# Designing a minibinder for a bacterial DUF4143 domain-containing protein

Target, the DUF4143 domain-containing protein: MMTCLAYCQERAKEFSCARQLVITLSDEEHCELDVFMLIDNQLALCIECKSGEYRQDIDRYVSLRKRLGLTGKKLVMCVAGLSDEHARGLTAMYDLTFVSEQGLLPHLRTLF

Starting binder: QRQTLIFDVIYGGRVARETIEIDRAERPEALARIPNPRSTADIQRFTVIALLRNERTGRQRAHVREVDLPRDDSAPVSLIARLPDSGEVWRVN

Predicted starting complex, target first:
């Protein structure tokens, strides 16, 4: 994670980051997000990191992405141990971006 | 008791940010003004993310609301958040 944050910060003229963010969507609806970044006052990027079970959370993060008004490239599920082939399949199936830890930085590079 | 209130507004694929430093003992509400992105019927709603950062503790929370665009084409959009965190109020002038 630190390498990816450093990459974005180095390339941004203006960079802000919130870690471990609790997001309130309504009085009864809350969601947590590992990383929220705003880059150059234009690119909003959300990253959720999972080291274990993630499949039960997918629908929640699809909903969060929609509520934030973001395209699928801008909310990223980074799943430890996920193969690149499996990540591409999940990305094609759901309106989110899935990456392995090794795939996170290459994905971020496509957004600049 | 100083805190930073950040409004991130997402509309039509763009993001605008307004940052306000506040002292909660002196200012129970914070006002942000952002440019009105469009007056046409093509833009009906935008998403506002109000991020509150406590500078002393580093704790952050966000509140998300969808708001309708104002009908006045040239008027800035005014967003009001009530502090403390639970008192968020969103208005468009």
């Amino acid at each position: 994670m630190m390498t990816c944050l450093a990459y974005c910060q180095e390339r941004a003229k203006e960079f802000s980051c919130a870690r471990q963010l609790v997001i309130t969507l309504s009085d009864e609806e809350h969601c947590e997000l590992d990383v929220f970044m705003l880059i150059d006052n234009q690119l909003a990027l959300c990253i959720e990191c999972k080291s274990g079970e993630y499949r039960q959370d997918i629908d929640r993060y699809v909903s969060l992405r929609k509520r934030l008004g973001l395209t699928g490239k801008k909310l990223v599920m980074c799943v430890a141990g996920l193969s690149d082939e499996h990540a591409r399949g999940l990305t094609a199936m759901y309106d989110l971006t899935f990456v392995s830890e090794q795939g996170l930085l290459p994905h971020l590079r496509t957004l600049f | 008791q100083r805190q930073t209130l950040i409004f991130d507004v997402i509309y039509g694929g763009r993001v605008a940010r307004e940052t306000i430093e506040i002292d909660r003992a002196e200012r129970p509400e914070a006002l942000a003004r952002i440019p009105n992105p469009r007056s046409t019927a093509d833009i009906q709603r935008f998403t506002v993310i109000a991020l509150l950062r406590n500078e002393r503790t580093g704790r952050q929370r966000a509140h998300v609301r969808e708001v309708d665009l104002p009908r006045d084409d040239s008027a800035p959009v005014s967003l009001i958040a009530r502090l403390p965190d639970s008192g968020e109020v969103w208005r468009v002038n």

All structures and binding effects described here are computed, not measured.

## Candidate 1

What do the binder substitutions R17->Y, T47->Q and A62->Y do? R17 hydrogen-bonds to target S16 and contacts L38, T47 meets target L68, and A62 rests against target L21 and I23 while pairing its backbone with V22 and T24.

The modelled interface deteriorates, and no reliable pose emerges. Tyrosine may crowd the paired strands at 62, but its effect is not isolated. The starting design remains the baseline.

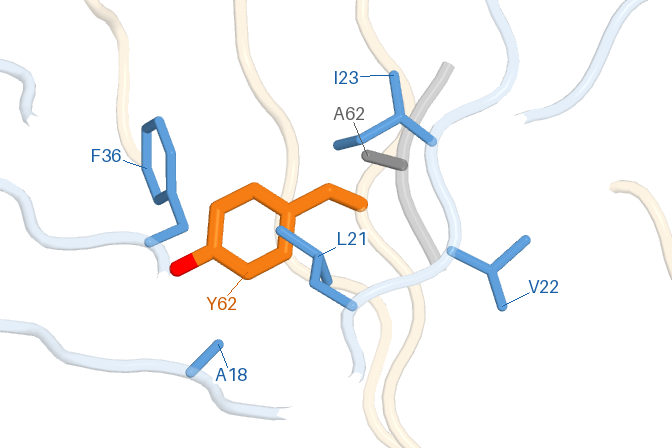
A62->Y near target L21 and I23, with the old side chain gray, the new one orange and target residues blue. Each close-up shows one of several predicted models, with close polar atoms joined by dashes; the description keeps to bonds found in a majority of the models.

## Candidate 2

How do V15->T, T47->H and R61->F fare? V15 contacts target L38 and Q42, T47 meets target L68, and R61 grazes target L21 and V22.

They are predicted to impair binding and are dropped. The binder's placement becomes uncertain, so contacts cannot identify the cause.

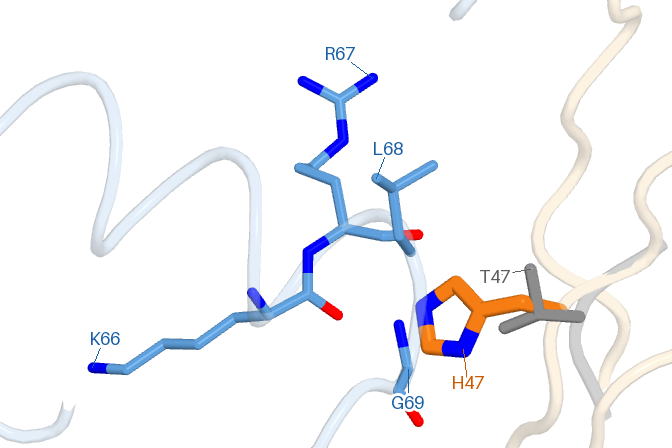
T47->H beside target L68 and G69.

## Candidate 3

What follows from N36->D, T47->N and L51->D? N36 has no steady partner, while T47 and L51 lie against target L68 and L21, respectively.

The modelled interface improves greatly, and this candidate becomes the baseline. D51 hydrogen-bonds to target S16, D36 brushes target G69, and N47 brushes target L68 and G69. The pose shifts: binder V15 loses its packing and R17 its hydrogen bond, but A32 gains target L38 and N41, and R33 pairs backbones with N41. This rearrangement may matter more than any single side chain.

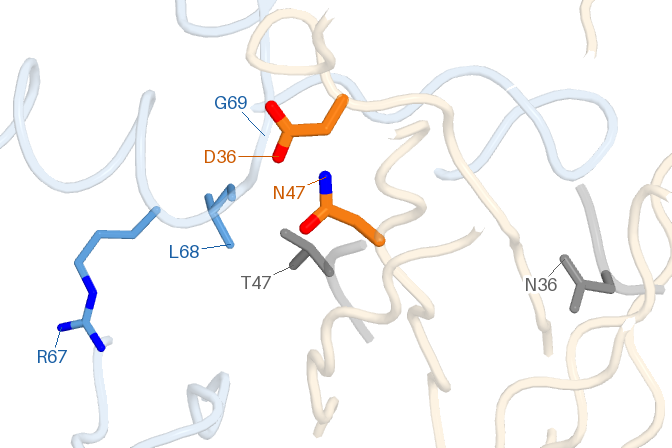
T47->N and N36->D near target L68 and G69.

## Candidate 4

What happens with R65->H, where the binder's arginine contacts target S26 and forms a salt bridge with E28?

The result is a far poorer predicted binder. Histidine only skims S26, and although binder A62 gains target I23, H63 loses target T24 and E66 its bond to S26. Shorter and mostly uncharged, histidine probably cannot replace the charge pair.

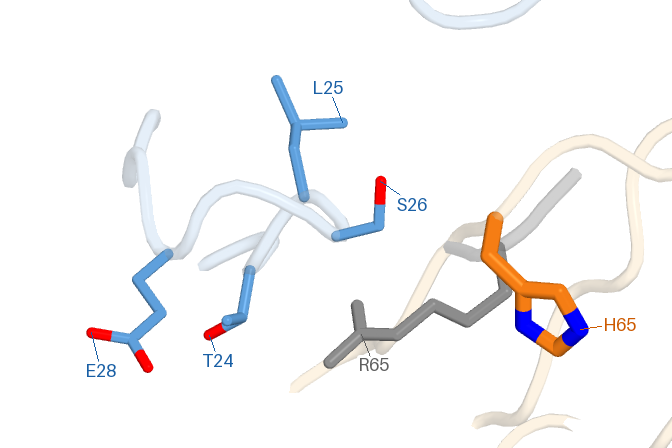
R65->H beside target S26 and E28.

## Candidate 5

What does Q60->R do at a binder position lightly touching target A18 and L21?

It is predicted to be strongly deleterious, leaving no dependable pose. A long, charged side chain may fit poorly beside these nonpolar residues.

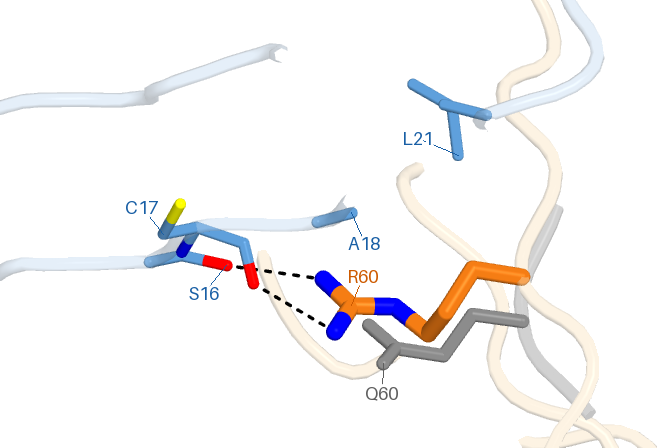
Q60->R near target A18 and L21.

## Candidate 6

Binder E66 hydrogen-bonds to target S26, so what comes of E66->P?

The modelled interface deteriorates sharply, and docking becomes uncertain. Proline lacks a backbone amide hydrogen and restricts the chain, so it may distort the strand that pairs with the target.

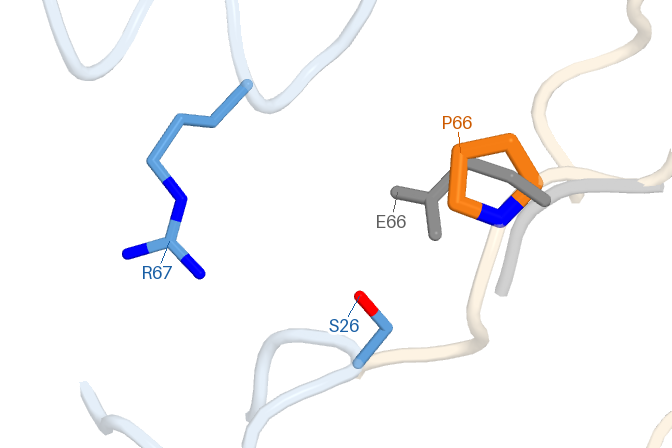
E66->P overlaid on the baseline pose, near target S26 and R67.

## Candidate 7

What about R65->F, E66->T and V92->H together? R65 engages target S26 and E28, E66 bonds to S26, and V92 contacts target N41.

They are predicted to impair binding severely, with no trustworthy pose. Phenylalanine, like histidine, gives up arginine's dependable charge, although the other substitutions could also contribute.

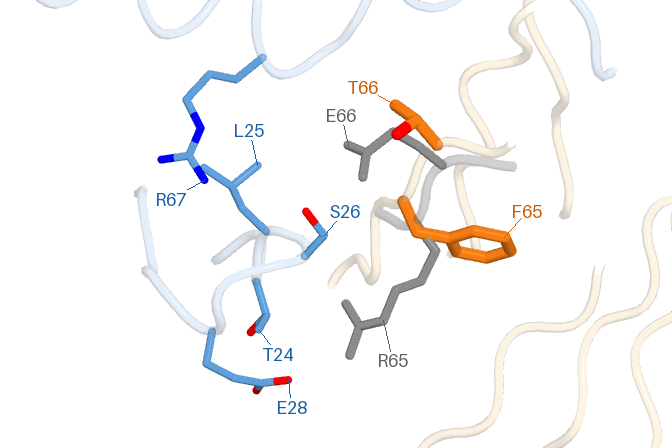
R65->F and E66->T overlaid on the baseline pose, near target S26 and E28.

## Candidate 8

How does V64->I fare, where the binder's valine contacts target L25 and pairs its backbone with T24 and S26?

It makes a much poorer predicted binder that cannot be placed reliably. Isoleucine adds just one methylene group, which suggests that space beside the paired strands is tight.

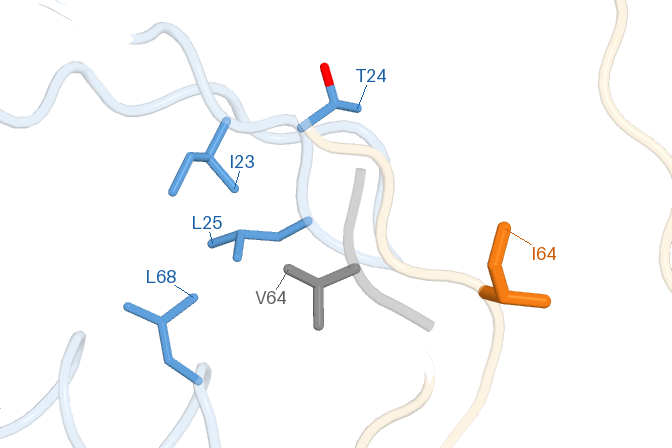
V64->I overlaid on the baseline pose, near target T24, L25 and L68.

## Candidate 9

What is the effect of I49->Y, where the binder's isoleucine sits against target F36 and L38?

It is predicted to be highly deleterious, and no clear pose remains. Tyrosine's shape or its hydroxyl may suit this hydrophobic patch poorly.

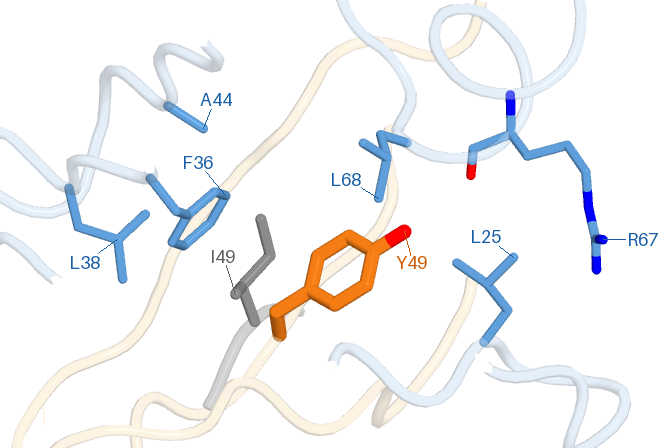
I49->Y overlaid on the baseline pose, near target F36 and L38.

## Candidate 10

What do L31->F, A32->I and Q60->N bring? The L31 backbone bonds to target N41, A32 contacts target L38 and N41, and Q60 grazes target A18 and L21.

The modelled interface deteriorates greatly, without a settled pose. Larger residues may crowd the N41 region, but no substitution is tested separately.

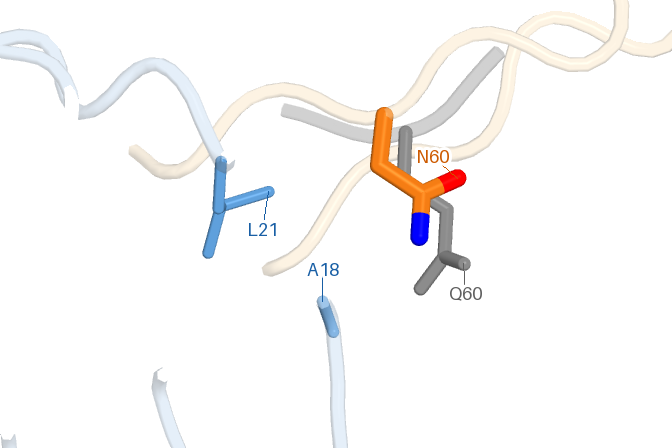
Q60->N overlaid on the baseline pose, near target A18 and L21.

## Candidate 11

How does the binder respond to A32->T, P35->S and P37->Y? A32 meets target L38 and N41, P35 brushes target G69, and P37 lies against target G69 and T71.

It becomes a far poorer predicted binder, with uncertain placement. Removing the prolines might loosen this segment, or threonine might crowd position 32.

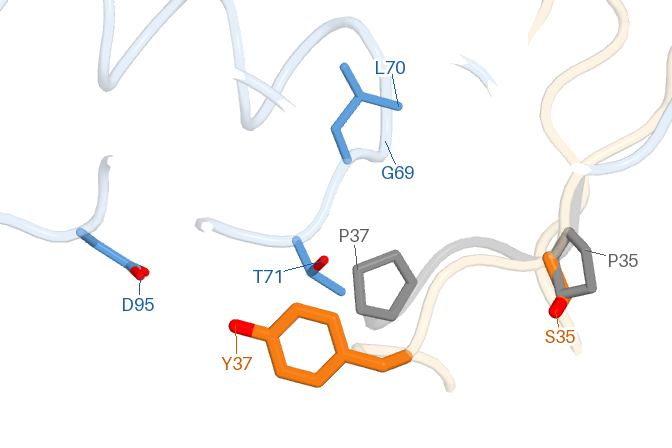
P37->Y and P35->S overlaid on the baseline pose, near target G69 and T71.

## Candidate 12

What does A30->E change, given that the binder's alanine only skims target S16 and L38?

It is predicted to impair binding greatly, and no reliable complex emerges. Glutamate may be too large here, or be repelled by nearby target E14 and D40.

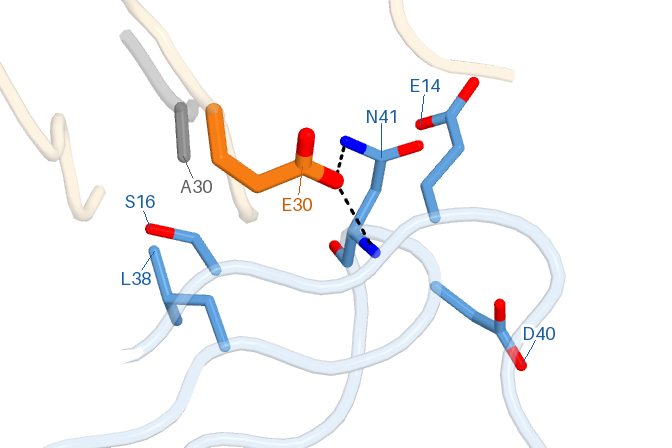
A30->E near target E14, S16, L38 and D40.

## Candidate 13

What results from R61->H, where the binder's arginine rests on target V22?

It is predicted to improve binding and joins the baseline. Histidine keeps the V22 contact and adds a hydrogen bond to target T24. Binder A62 gains target I23, while R65 loses its packing with target S26. The compact polar ring probably reinforces the strand pairing.

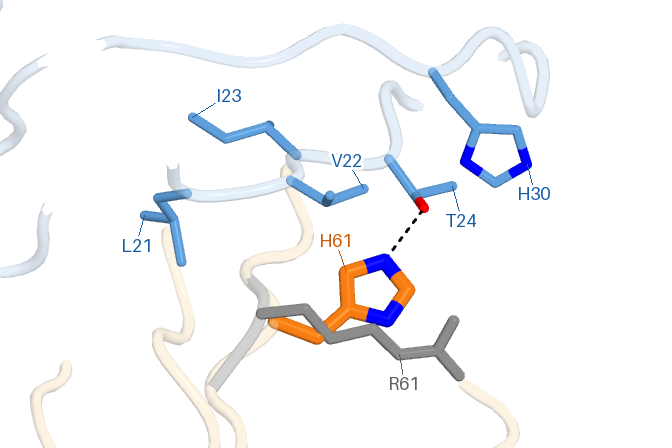
R61->H beside target V22 and T24.

## Candidate 14

What happens with D51->L, V67->I and D85->A? D51 hydrogen-bonds to target S16, whereas binder V67 and D85 make no lasting target contact.

The combination is predicted to be strongly deleterious and gives no dependable pose. Leucine cannot keep the side-chain hydrogen bond, but the contacts do not establish the cause.

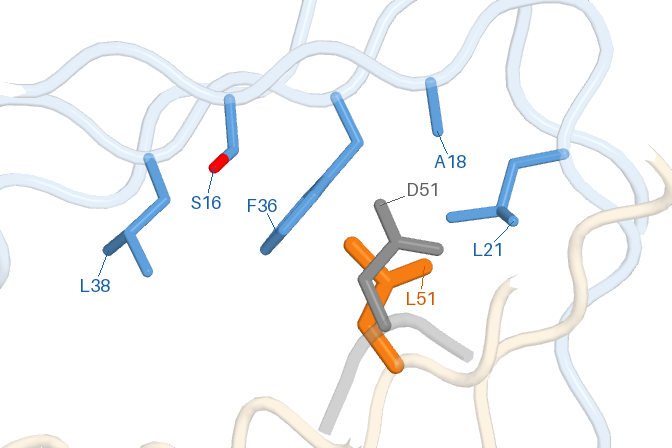
D51->L near target S16 and L21.

## Candidate 15

What does D85->A do alone, in a binder loop without steady target contact?

It is predicted to be about neutral and is not kept. Alanine finds no partner either, though binder R65 regains target S26. The preceding loss therefore probably involves D51->L, V67->I or the combination.

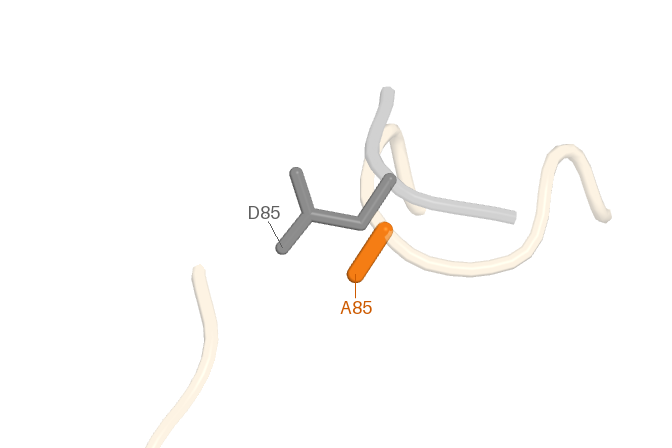
D85->A, with no target residue close enough to draw.

## Candidate 16

How do R38->Q, H63->R and R65->P fare? R38 bonds to the backbone of target K66, H63 contacts target T24, and R65 pairs with target E28.

The modelled interface deteriorates severely. R63 still meets T24, but Q38 and P65 have no steady partners. The pose shifts, and binder R33, I34 and D51 lose contacts too. Losing both arginine interactions and putting proline in the pairing strand are plausible causes.

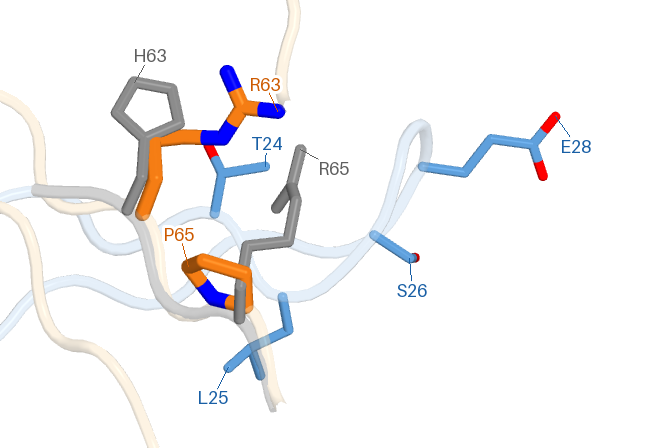
R65->P and H63->R near target T24 and E28.

## Candidate 17

What comes of R33->V, D51->L and V77->P? R33 pairs backbones with target N41, D51 bonds to target S16, and V77 has no steady target contact.

This is a far better predicted binder and becomes the baseline. L51 settles against target L21, V33 only grazes N41, and P77 finds no partner. Binder N47 gains packing with target L68, and Q60 engages target C17 and A18, while binder I34 and P37 lose contacts. Hydrophobic packing at 51 may help, but candidate 14 also carries this leucine, so its value appears to depend on the accompanying substitutions.

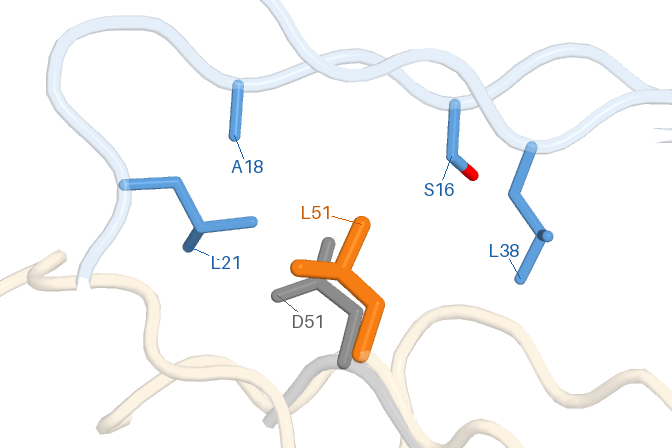
D51->L near target S16, A18 and L21.

## Candidate 18

What do P37->Y, N47->E and I49->W do? P37 contacts target G69, N47 meets target L68 and G69, and I49 lightly touches target F36, L38, A44 and L68.

Together they are predicted to be roughly neutral, so the baseline stays. W49 lies against target I23, F36, A44 and L68, and E47 keeps the asparagine's partners. Y37 contacts target G69 through T71 and hydrogen-bonds to the target's own R65. Losses may offset these and other gains, since binder V64 leaves target L25 and E66 loses its bond to target S26.

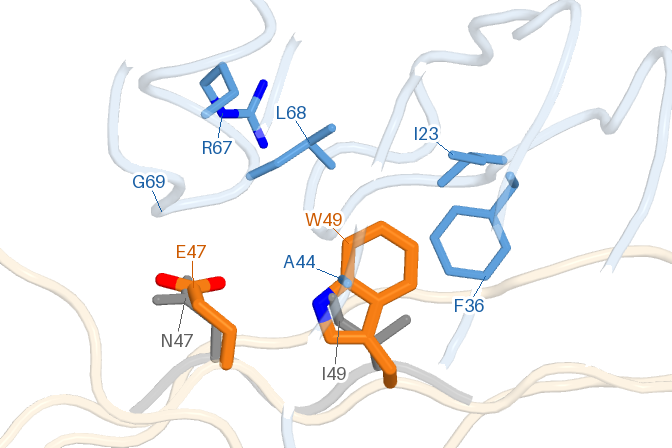
I49->W and N47->E near target I23, F36 and L68.

## What does this target want from a binder?

The best predicted binder is candidate 17: QRQTLIFDVIYGGRVARETIEIDRAERPEALAVIPDPRSTADIQRFNVIALLRNERTGRQHAHVREVDLPRDDSAPPSLIARLPDSGEVWRVN

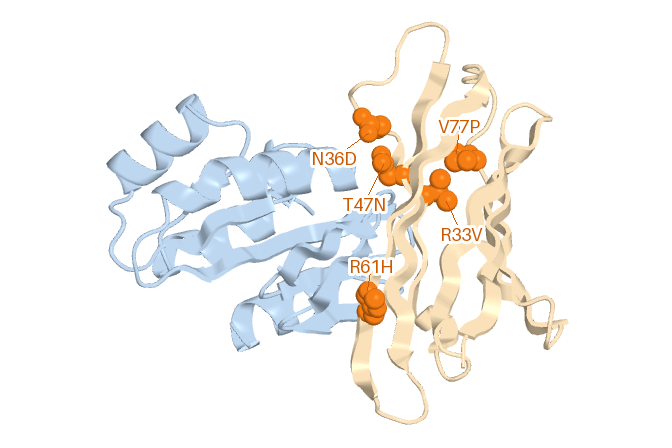
The final complex, with the target pale blue, the binder pale orange and side chains that differ from the start as orange spheres.

This design carries R33->V, N36->D, T47->N, R61->H and V77->P, with L51 restored, and is predicted to bind far better than the start.

The predictions favor a binder strand spanning 60 to 66, with small A62 and V64 pairing backbones with target V22, T24 and S26. Along it, they favor glutamine at 60 for the target's C17 backbone, histidines at 61 and 63 beside target T24, arginine at 65 opposite target E28, and glutamate at 66 for target S26.

Around that strand, the favored design sets small A30 and A32 against target L38, bonds the L31 backbone to target N41, and puts hydrophobic L51 on target L21. Binder P37, R38 and N47 meet the target's K66 to G69 stretch. Most of these supporting choices are not tested singly.

The predictions argue against proline in the pairing strand, extra bulk at 64, arginine at 60, glutamate at 30, tyrosine at 49 and loss of the charge at 65. Added contacts alone do not guarantee better predicted binding.